Scientist: How does a small protein grip a site that combines a greasy helix face with strand edges whose backbone needs hydrogen-bond partners? That is the problem posed by vertebrate alpha/beta-tubulin-N-acetyltransferase 9.

The target sequence is: MRLNQNTLLLGKKVVLVPYTSEHVPRYHEWMKSEELQRLTASEPLTLEQEYAMQRSWREDADKCTFIVLDAEKWQAQPGTTEESCMVGDVNLFLTDLEDPTLGEIEVMIAEPSCRGKGLGTEAVLAMLSYGGDPQTDSE

The starting minibinder is: LSRLAEFEYEGYLLIWDDEKKRLRIINFARGGQSVLIRKKNEKEAKKFVEAFIKYIGSFEIINI

Co-folded model of the target and the binder:
Amino acid sequence: MRLNQNTLLLGKKVVLVPYTSEHVPRYHEWMKSEELQRLTASEPLTLEQEYAMQRSWREDADKCTFIVLDAEKWQAQPGTTEESCMVGDVNLFLTDLEDPTLGEIEVMIAEPSCRGKGLGTEAVLAMLSYGGDPQTDSE
Amino acid sequence: LSRLAEFEYEGYLLIWDDEKKRLRIINFARGGQSVLIRKKNEKEAKKFVEAFIKYIGSFEIINI
Repeated sequence: MRLNQNTLLLGKKVVLVPYTSEHVPRYHEWMKSEELQRLTASEPLTLEQEYAMQRSWREDADKCTFIVLDAEKWQAQPGTTEESCMVGDVNLFLTDLEDPTLGEIEVMIAEPSCRGKGLGTEAVLAMLSYGGDPQTDSE
Repeated sequence: LSRLAEFEYEGYLLIWDDEKKRLRIINFARGGQSVLIRKKNEKEAKKFVEAFIKYIGSFEIINI
């Protein structure tokens, strides 16, 4: 869903930013990992296919995607790129097209050193907070 | 129904379905909108519920 393209979600340990083509190279590097492919039930893609998938996700009315950044890294040094702070993604999508009030949230913390630190939990909570706000679903 | 555990917090109802390994979170303030979250087991679902109660009001939404 494109409603989130101008939205940033701030938490204690994470910052959620809209998924854009700028993030695709780092996302693609994550998805070369056989472990992550298995954990996410994904098939490997070429970089070109990854860009195409990003555009599809951005334009999908049934999906809302944020990239998860490490808040400490993002705030520690002004001018730091989002790509260098990326740790994963979080998605909200519709599971039943006949019931638009029912969604599912999935999270991936792709950076191994960042797992087990509560970042995934915070990303899910931030998405829940965003998805329940009438301003995020209006229009 | 399968084995369910229910938790209430400030207009939310969180329901763990042990058979399907899904936590359903219903927001009654939003017309009963609900979200499913997969967890490995009830122990992990309860940890999430504890985090939910502690932190759900702590996030800031910024338009950029």

Colleague: All the structures and binding effects here are computed, and none is measured. In the starting model, binder Ser34 and Leu36 pair with the target backbone from Thr101 to Ile105, while binder Glu60, Ile62 and Ile64 pair with the stretch from Asn6 to Leu10. Binder Phe48, Phe52 and Phe59 lie against the target helix around Leu125. Each variant is compared with the reference, the best design so far.

Scientist: What happens with leucine in place of binder Phe48, isoleucine in place of Phe52 and aspartate in place of Phe59?

Colleague: That variant comes out far behind in the prediction. All three rings touch target Leu125 in the reference, and Phe59 also reaches target Gly11, Glu122, Ala126 and Ser129. The variant cannot be placed reliably. Lost nonpolar surface and a negative charge near Glu122 are plausible causes, but their shares cannot be separated.

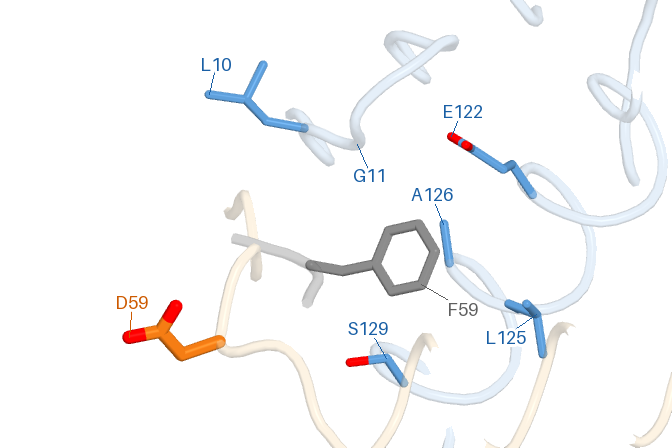
Aspartate in place of binder Phe59, laid onto the earlier pose near target Glu122, Leu125 and Ser129, with the old side chain gray, the new one orange and target residues blue. The close-ups each come from a single predicted structure, whose polar contacts are dashed; the discussion ignores those that don't recur across predictions.

Scientist: And tryptophan in place of Phe52, on its own?

Colleague: It is inferior by the score. Binder Phe52 rests against target Leu125 and Leu128, and with tryptophan the binding arrangement becomes uncertain. The larger ring may not fit that space.

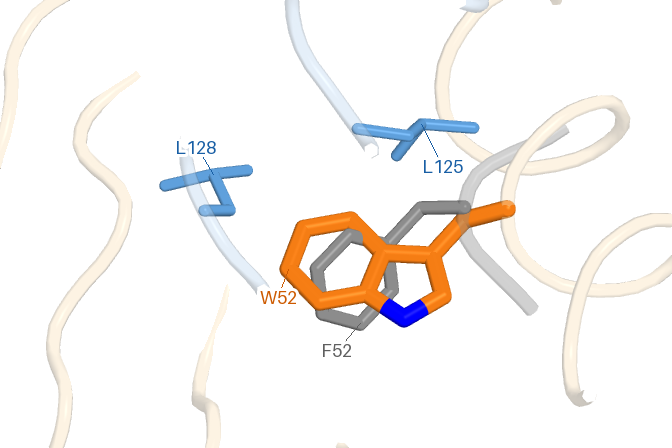
Tryptophan in place of binder Phe52, beside target Leu125 and Leu128.

Scientist: What about phenylalanine in place of Gln33, in the binder's fourth strand?

Colleague: This comes out ahead in the prediction and becomes the reference. Glutamine only grazes target Thr101 and Gly132, whereas the ring settles against target Thr101 and Leu102. It probably adds buried nonpolar surface right beside the paired strands.

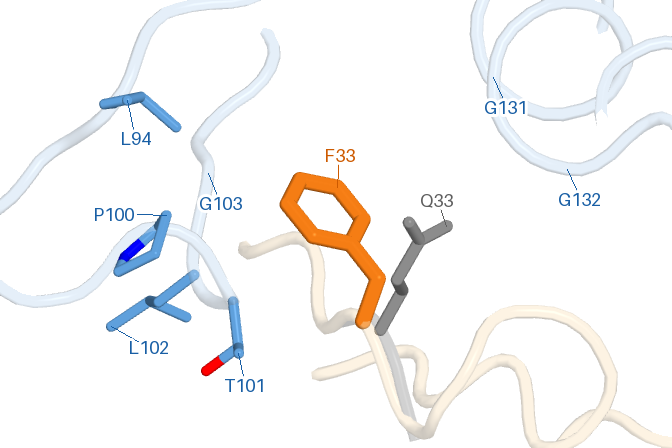
Phenylalanine in place of binder Gln33, near target Thr101, Leu102 and Gly132.

Scientist: How does lysine in place of Arg30 fare in the nearby loop?

Colleague: It is about level by the score, so Arg30 stays. The arginine hydrogen-bonds to the backbone of target Gly131, while lysine finds no lasting partner. That bond seems to contribute little, perhaps because water can satisfy the same groups.

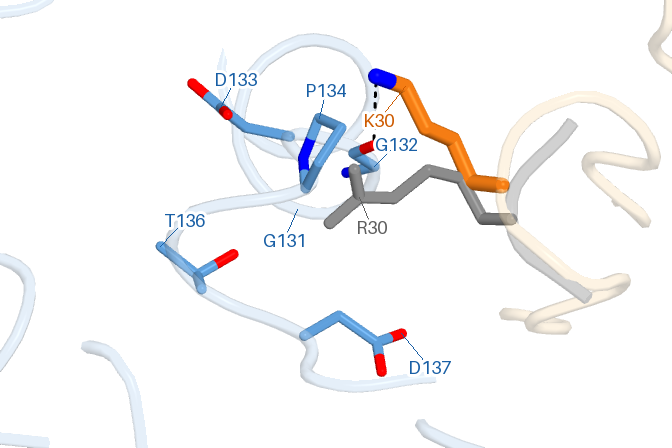
Lysine in place of binder Arg30, near target Gly131, Gly132 and Asp133.

Scientist: Suppose the binder helix has methionine in place of Phe48.

Colleague: The prediction puts it behind. Methionine keeps the ring's contacts with target Thr121, Val124 and Leu125 but misses Leu128. Other contacts shift too: binder Arg22 gains a salt bridge to target Glu104, for example, while binder Phe33 and Ile56 lose target Leu102 and Ser129, respectively. A flexible chain may cover this helix face less well than a broad ring.

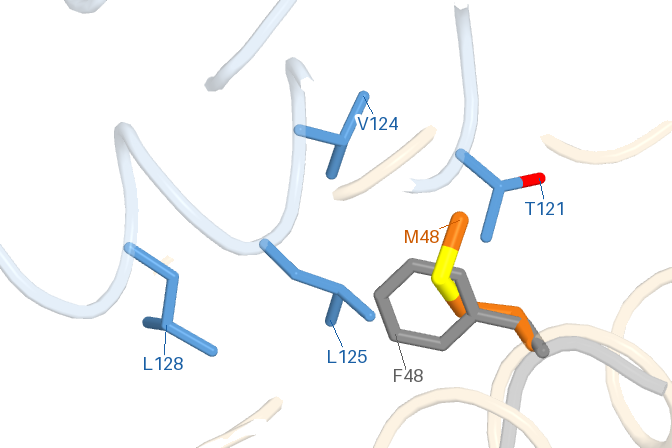
Methionine in place of binder Phe48, facing target Thr121, Val124, Leu125 and Leu128.

Scientist: What of lysine in place of Phe33, together with glutamine in place of Tyr55?

Colleague: The pair is superior by the score, and both changes carry forward. On the binder helix, Tyr55 only brushes target Lys12 and Leu125, while Gln55 makes fuller contact with Leu125. Binder Lys33 gives up the ring's packing and lightly touches target Thr101, Gly131 and Asp133. The gain could come from the fit of glutamine or from a positive charge near Asp133, as neither change is isolated.

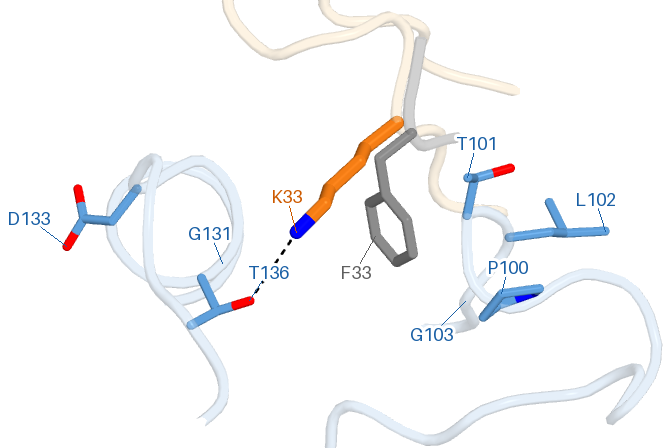
Lysine in place of binder Phe33, near target Thr101, Leu102 and Asp133.

Scientist: Then take lysine in place of Arg30, phenylalanine in place of Lys33 and serine in place of Val35.

Colleague: Together they come out ahead in the prediction, so the reference now carries Lys30, Phe33, Ser35 and Gln55. The restored ring reaches a wider patch: target Leu92, Leu94, Thr101, Leu102 and Asp133. Binder Ser35 keeps valine's contact with target Ile105 but loses Glu104 and Leu128. Binder Lys30 lies against target Gly131, replacing arginine's contacts with Gly132 and Pro134. The smaller serine might let the ring settle differently, though no single change can claim the gain.

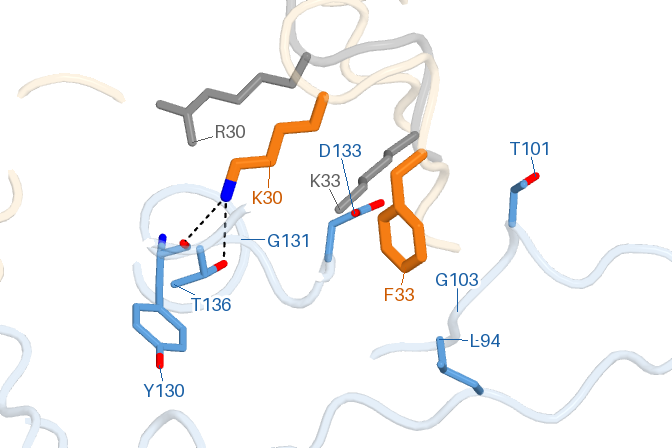
Phenylalanine in place of binder Lys33 and lysine in place of Arg30, near target Leu94, Thr101, Gly131 and Asp133.

Scientist: What does tyrosine in place of Phe52 do?

Colleague: It falls far behind in the prediction. Phenylalanine sits against target Leu125 and Leu128, but the tyrosine variant has no dependable placement. The added hydroxyl may be buried among leucines without a hydrogen-bond partner. Taken with the tryptophan result, this suggests a snug, nonpolar space.

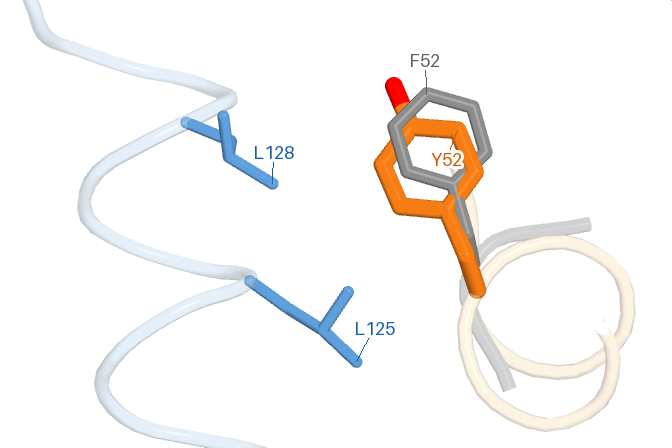
Tyrosine in place of binder Phe52, beside target Leu125 and Leu128.

Scientist: And phenylalanine in place of Leu36, with asparagine in place of Glu60?

Colleague: By the score, that is greatly inferior. Both strand positions keep their backbone hydrogen bonds, and binder Asn60 still touches target Leu10. Binder Phe36 stays against target Glu104 but trades Leu102 for Thr95. Losing the leucine-to-leucine contact may matter, as may losing the charge at position 60, but the contacts hardly explain so large a drop.

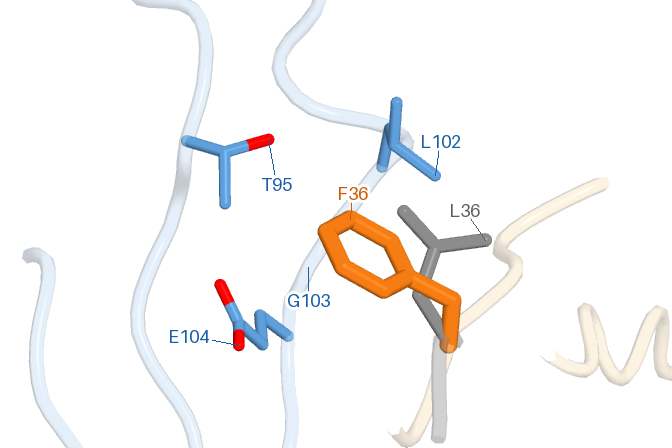
Phenylalanine in place of binder Leu36, near target Thr95, Leu102 and Glu104.

Scientist: Consider lysine in place of binder Glu10, arginine in place of Lys30 and tyrosine in place of Phe33.

Colleague: This variant comes out behind in the prediction. Binder position 10, in a loop, has no persistent target contact either way. Binder Arg30 adds a hydrogen bond to the backbone of target Tyr130, and binder Arg22 a salt bridge to target Glu104. Tyr33, however, keeps only target Thr101 and Asp133. The new polar contacts may not make up for leaving the leucines.

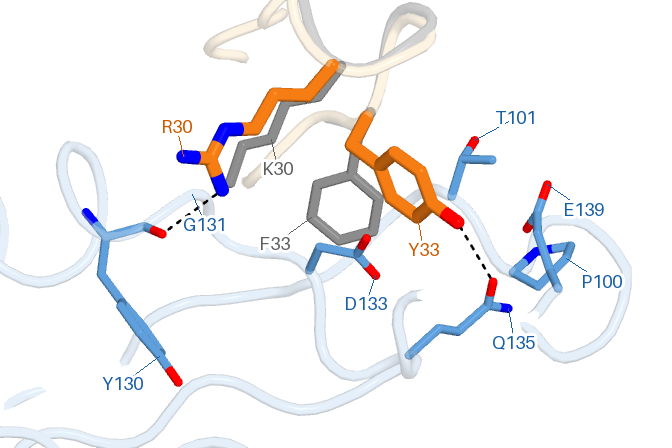
Tyrosine in place of binder Phe33 and arginine in place of Lys30, near target Thr101, Tyr130, Gly131 and Asp133.

Scientist: Toward the binder's C terminus, what about isoleucine in place of Glu60 and glutamine in place of Ile64?

Colleague: The prediction is roughly a tie, and neither change is kept. Ile60 contacts target Leu10 much as glutamate does. Gln64 holds the backbone bond to target Asn6 but loses isoleucine's packing against Asn6 and Leu8. Elsewhere, binder Tyr12 gains a hydrogen bond to the backbone of target Leu128. The changes could each be neutral, or they could cancel.

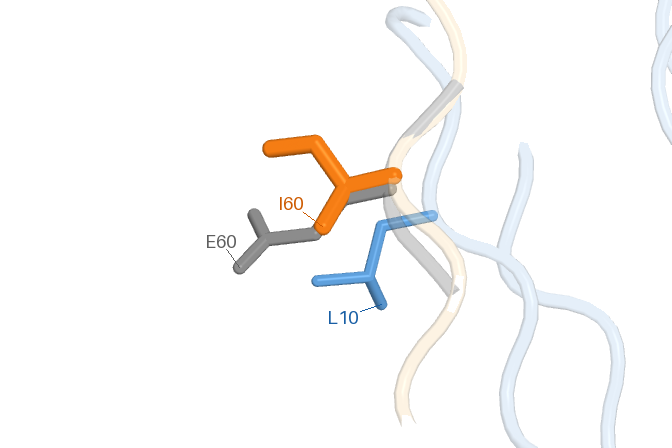
Isoleucine in place of binder Glu60, beside target Leu10.

Scientist: How about alanine in place of Lys30, leucine in place of Ser34 and tryptophan in place of Ile62?

Colleague: They are far inferior by the score. In the reference, Lys30 touches target Gly131, Ser34 pairs with target Thr101 and Gly103, and Ile62 pairs with target Leu8 while leaning on Leu10. The variant yields no trustworthy arrangement. Extra bulk on both pairing strands might obstruct their approach, but the responsible change is unknown.

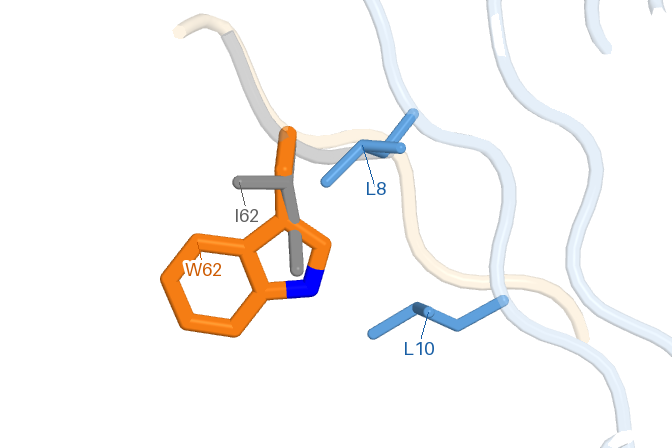
Tryptophan in place of binder Ile62, beside target Leu8 and Leu10.

Scientist: What does tyrosine in place of Phe33 do alone?

Colleague: It comes out behind in the prediction. The ring again keeps target Thr101 and Asp133 while losing Leu92, Leu94 and Leu102, and here the change is isolated. In this reference, the hydroxyl probably keeps the ring from nestling into the leucine patch.

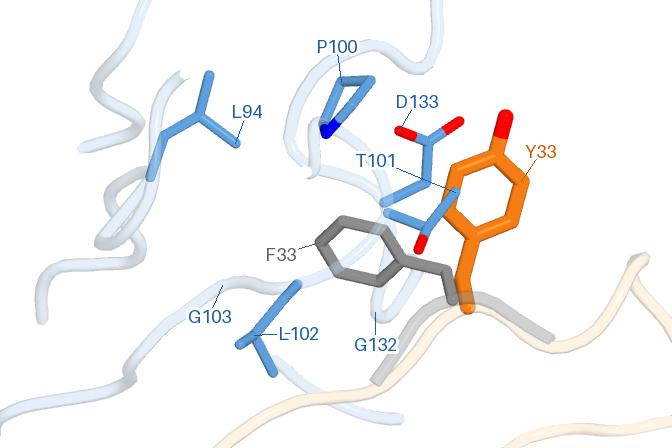
Tyrosine in place of binder Phe33, near target Leu94, Thr101, Leu102 and Asp133.

Scientist: And serine in place of Phe48, plus aspartate in place of Glu60?

Colleague: That combination trails by a wide margin in the prediction. Phe48 normally spans target Thr121, Val124, Leu125 and Leu128, and Glu60 pairs with target Leu10, but the variant's position is too uncertain to assign contacts. Tiny, polar serine probably leaves the helix face uncovered, consistent with the methionine result. Aspartate, a poor strand former, may add to the cost.

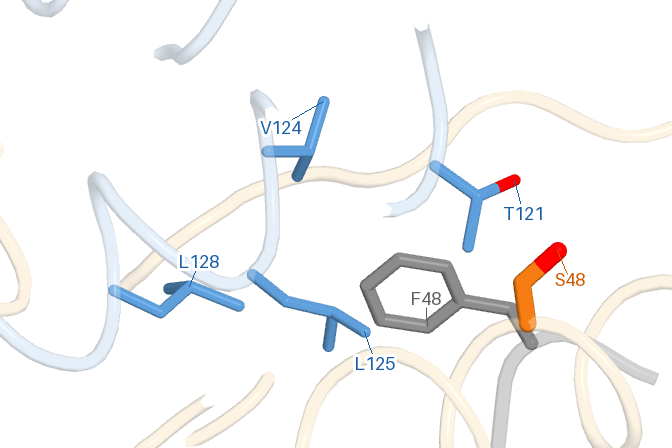
Serine in place of binder Phe48, laid onto the earlier pose near target Thr121, Val124, Leu125 and Leu128.

Scientist: What if glutamine in place of Ile64 is the only change?

Colleague: Then the variant is superior by the score and becomes the reference. The backbone bond to target Asn6 remains, while packing against target Asn6 and Leu8 disappears, so these contacts do not explain the gain. A polar residue may simply suit the end of the chain. The result also suggests that Ile60 offsets this benefit when the two come together.

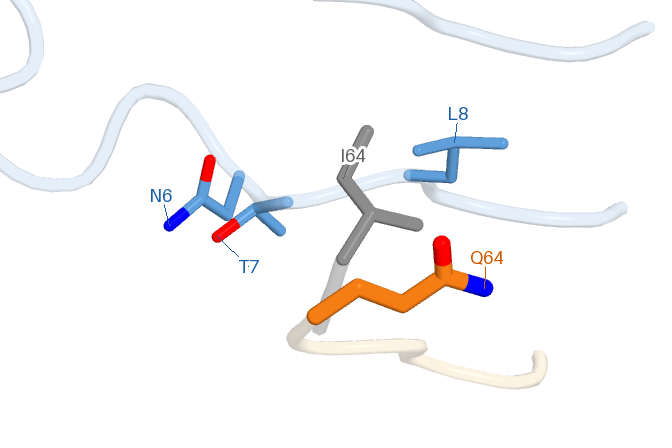
Glutamine in place of binder Ile64, near target Asn6, Thr7 and Leu8.

Scientist: In the binder's second strand, how does threonine in place of Tyr12 fare?

Colleague: It comes out far behind in the prediction. Tyrosine only skims target Leu128 and Ser129, and threonine makes no sustained contact, although binder Lys30 gains a hydrogen bond to the backbone of target Ser129. So little lost contact cannot readily account for the drop. Tyr12 may instead support the binder's own fold beside the interface.

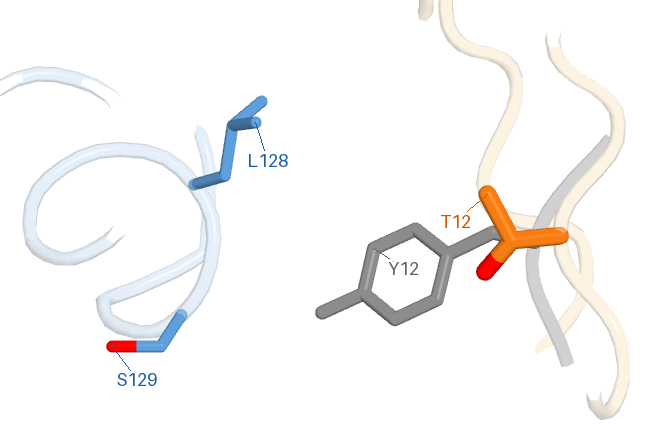
Threonine in place of binder Tyr12, near target Leu128 and Ser129.

Scientist: What about glutamine in place of Glu60, with valine in place of Ile61?

Colleague: The score is about the same, and the reference stands. Gln60 preserves the backbone bond and side-chain contact with target Leu10. The shorter Val61 keeps target Leu9 but no longer reaches Tyr130. Neither that contact nor the charge at binder position 60 appears essential, at least in this combination.

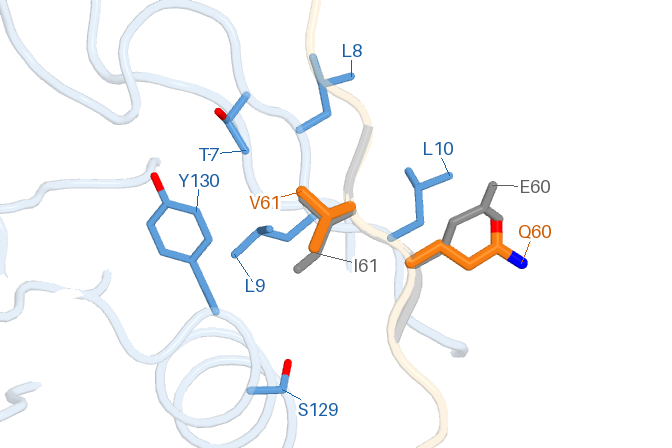
Valine in place of binder Ile61 and glutamine in place of Glu60, near target Leu9, Leu10 and Tyr130.

Scientist: And alanine in place of Ser34?

Colleague: It runs about even in the prediction, so serine stays. Both residues hydrogen-bond to target Thr101 and Gly103 through the backbone, which is presumably why the hydroxyl is dispensable.

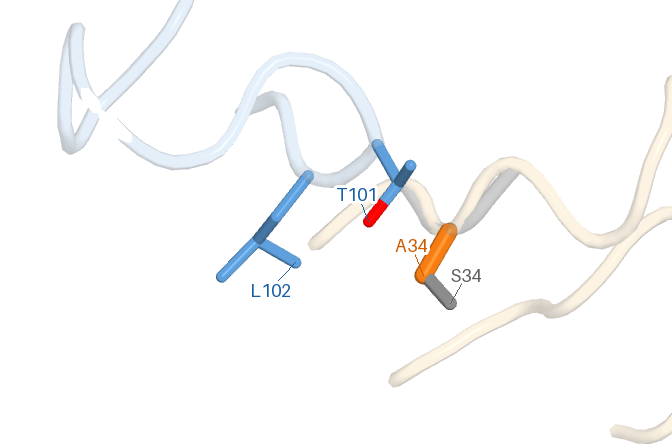
Alanine in place of binder Ser34, beside target Thr101 and Leu102.

Scientist: Which design is best overall?

Colleague: The one carrying Lys30, Phe33, Ser35, Gln55 and Gln64. It comes out far ahead of the starting design in the prediction, and its interface is modelled with confidence.

Its sequence is: LSRLAEFEYEGYLLIWDDEKKRLRIINFAKGGFSSLIRKKNEKEAKKFVEAFIKQIGSFEIINQ

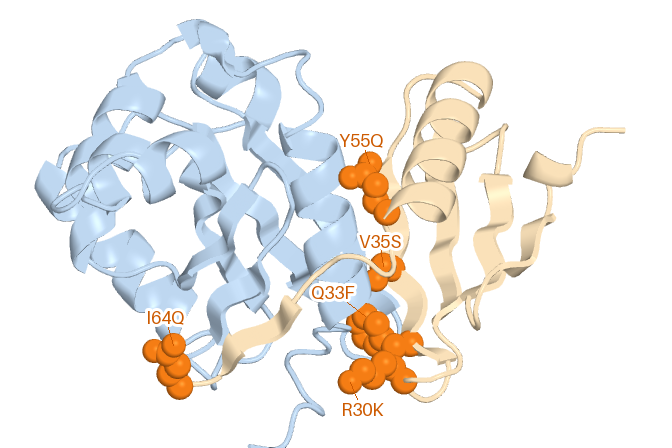
The whole final complex, with the target pale blue, the binder pale orange and the side chains that differ from the start as orange spheres.

Scientist: So what does this target want from a binder?

Colleague: The predictions favor nonpolar cover for the target helix, with backbone pairing along both strand edges. Binder Phe48, Phe52 and Phe59 supply much of that cover, helped by Ile25, Ile37 and Ile56. Single changes support phenylalanine at 48 and 52, while the case for Phe59 rests on its contacts and one combined variant. Alongside Ser35, phenylalanine is also favored over tyrosine at binder position 33, where it reaches target Leu92, Leu94 and Leu102.

Along the binder's pairing segments, the favored pattern is a small residue at 34, leucine at 36, glutamate or glutamine at 60, isoleucine or valine at 61, isoleucine at 62 and glutamine at 64. Binder Tyr12 is worth keeping despite its light contact.

The predictions disfavor a smaller side chain at 48, a larger or more polar ring at 52, and threonine at 12. Added bulk at 34, 36 or 62 and aspartate at 59 also look risky, although that evidence comes only from variants with several changes.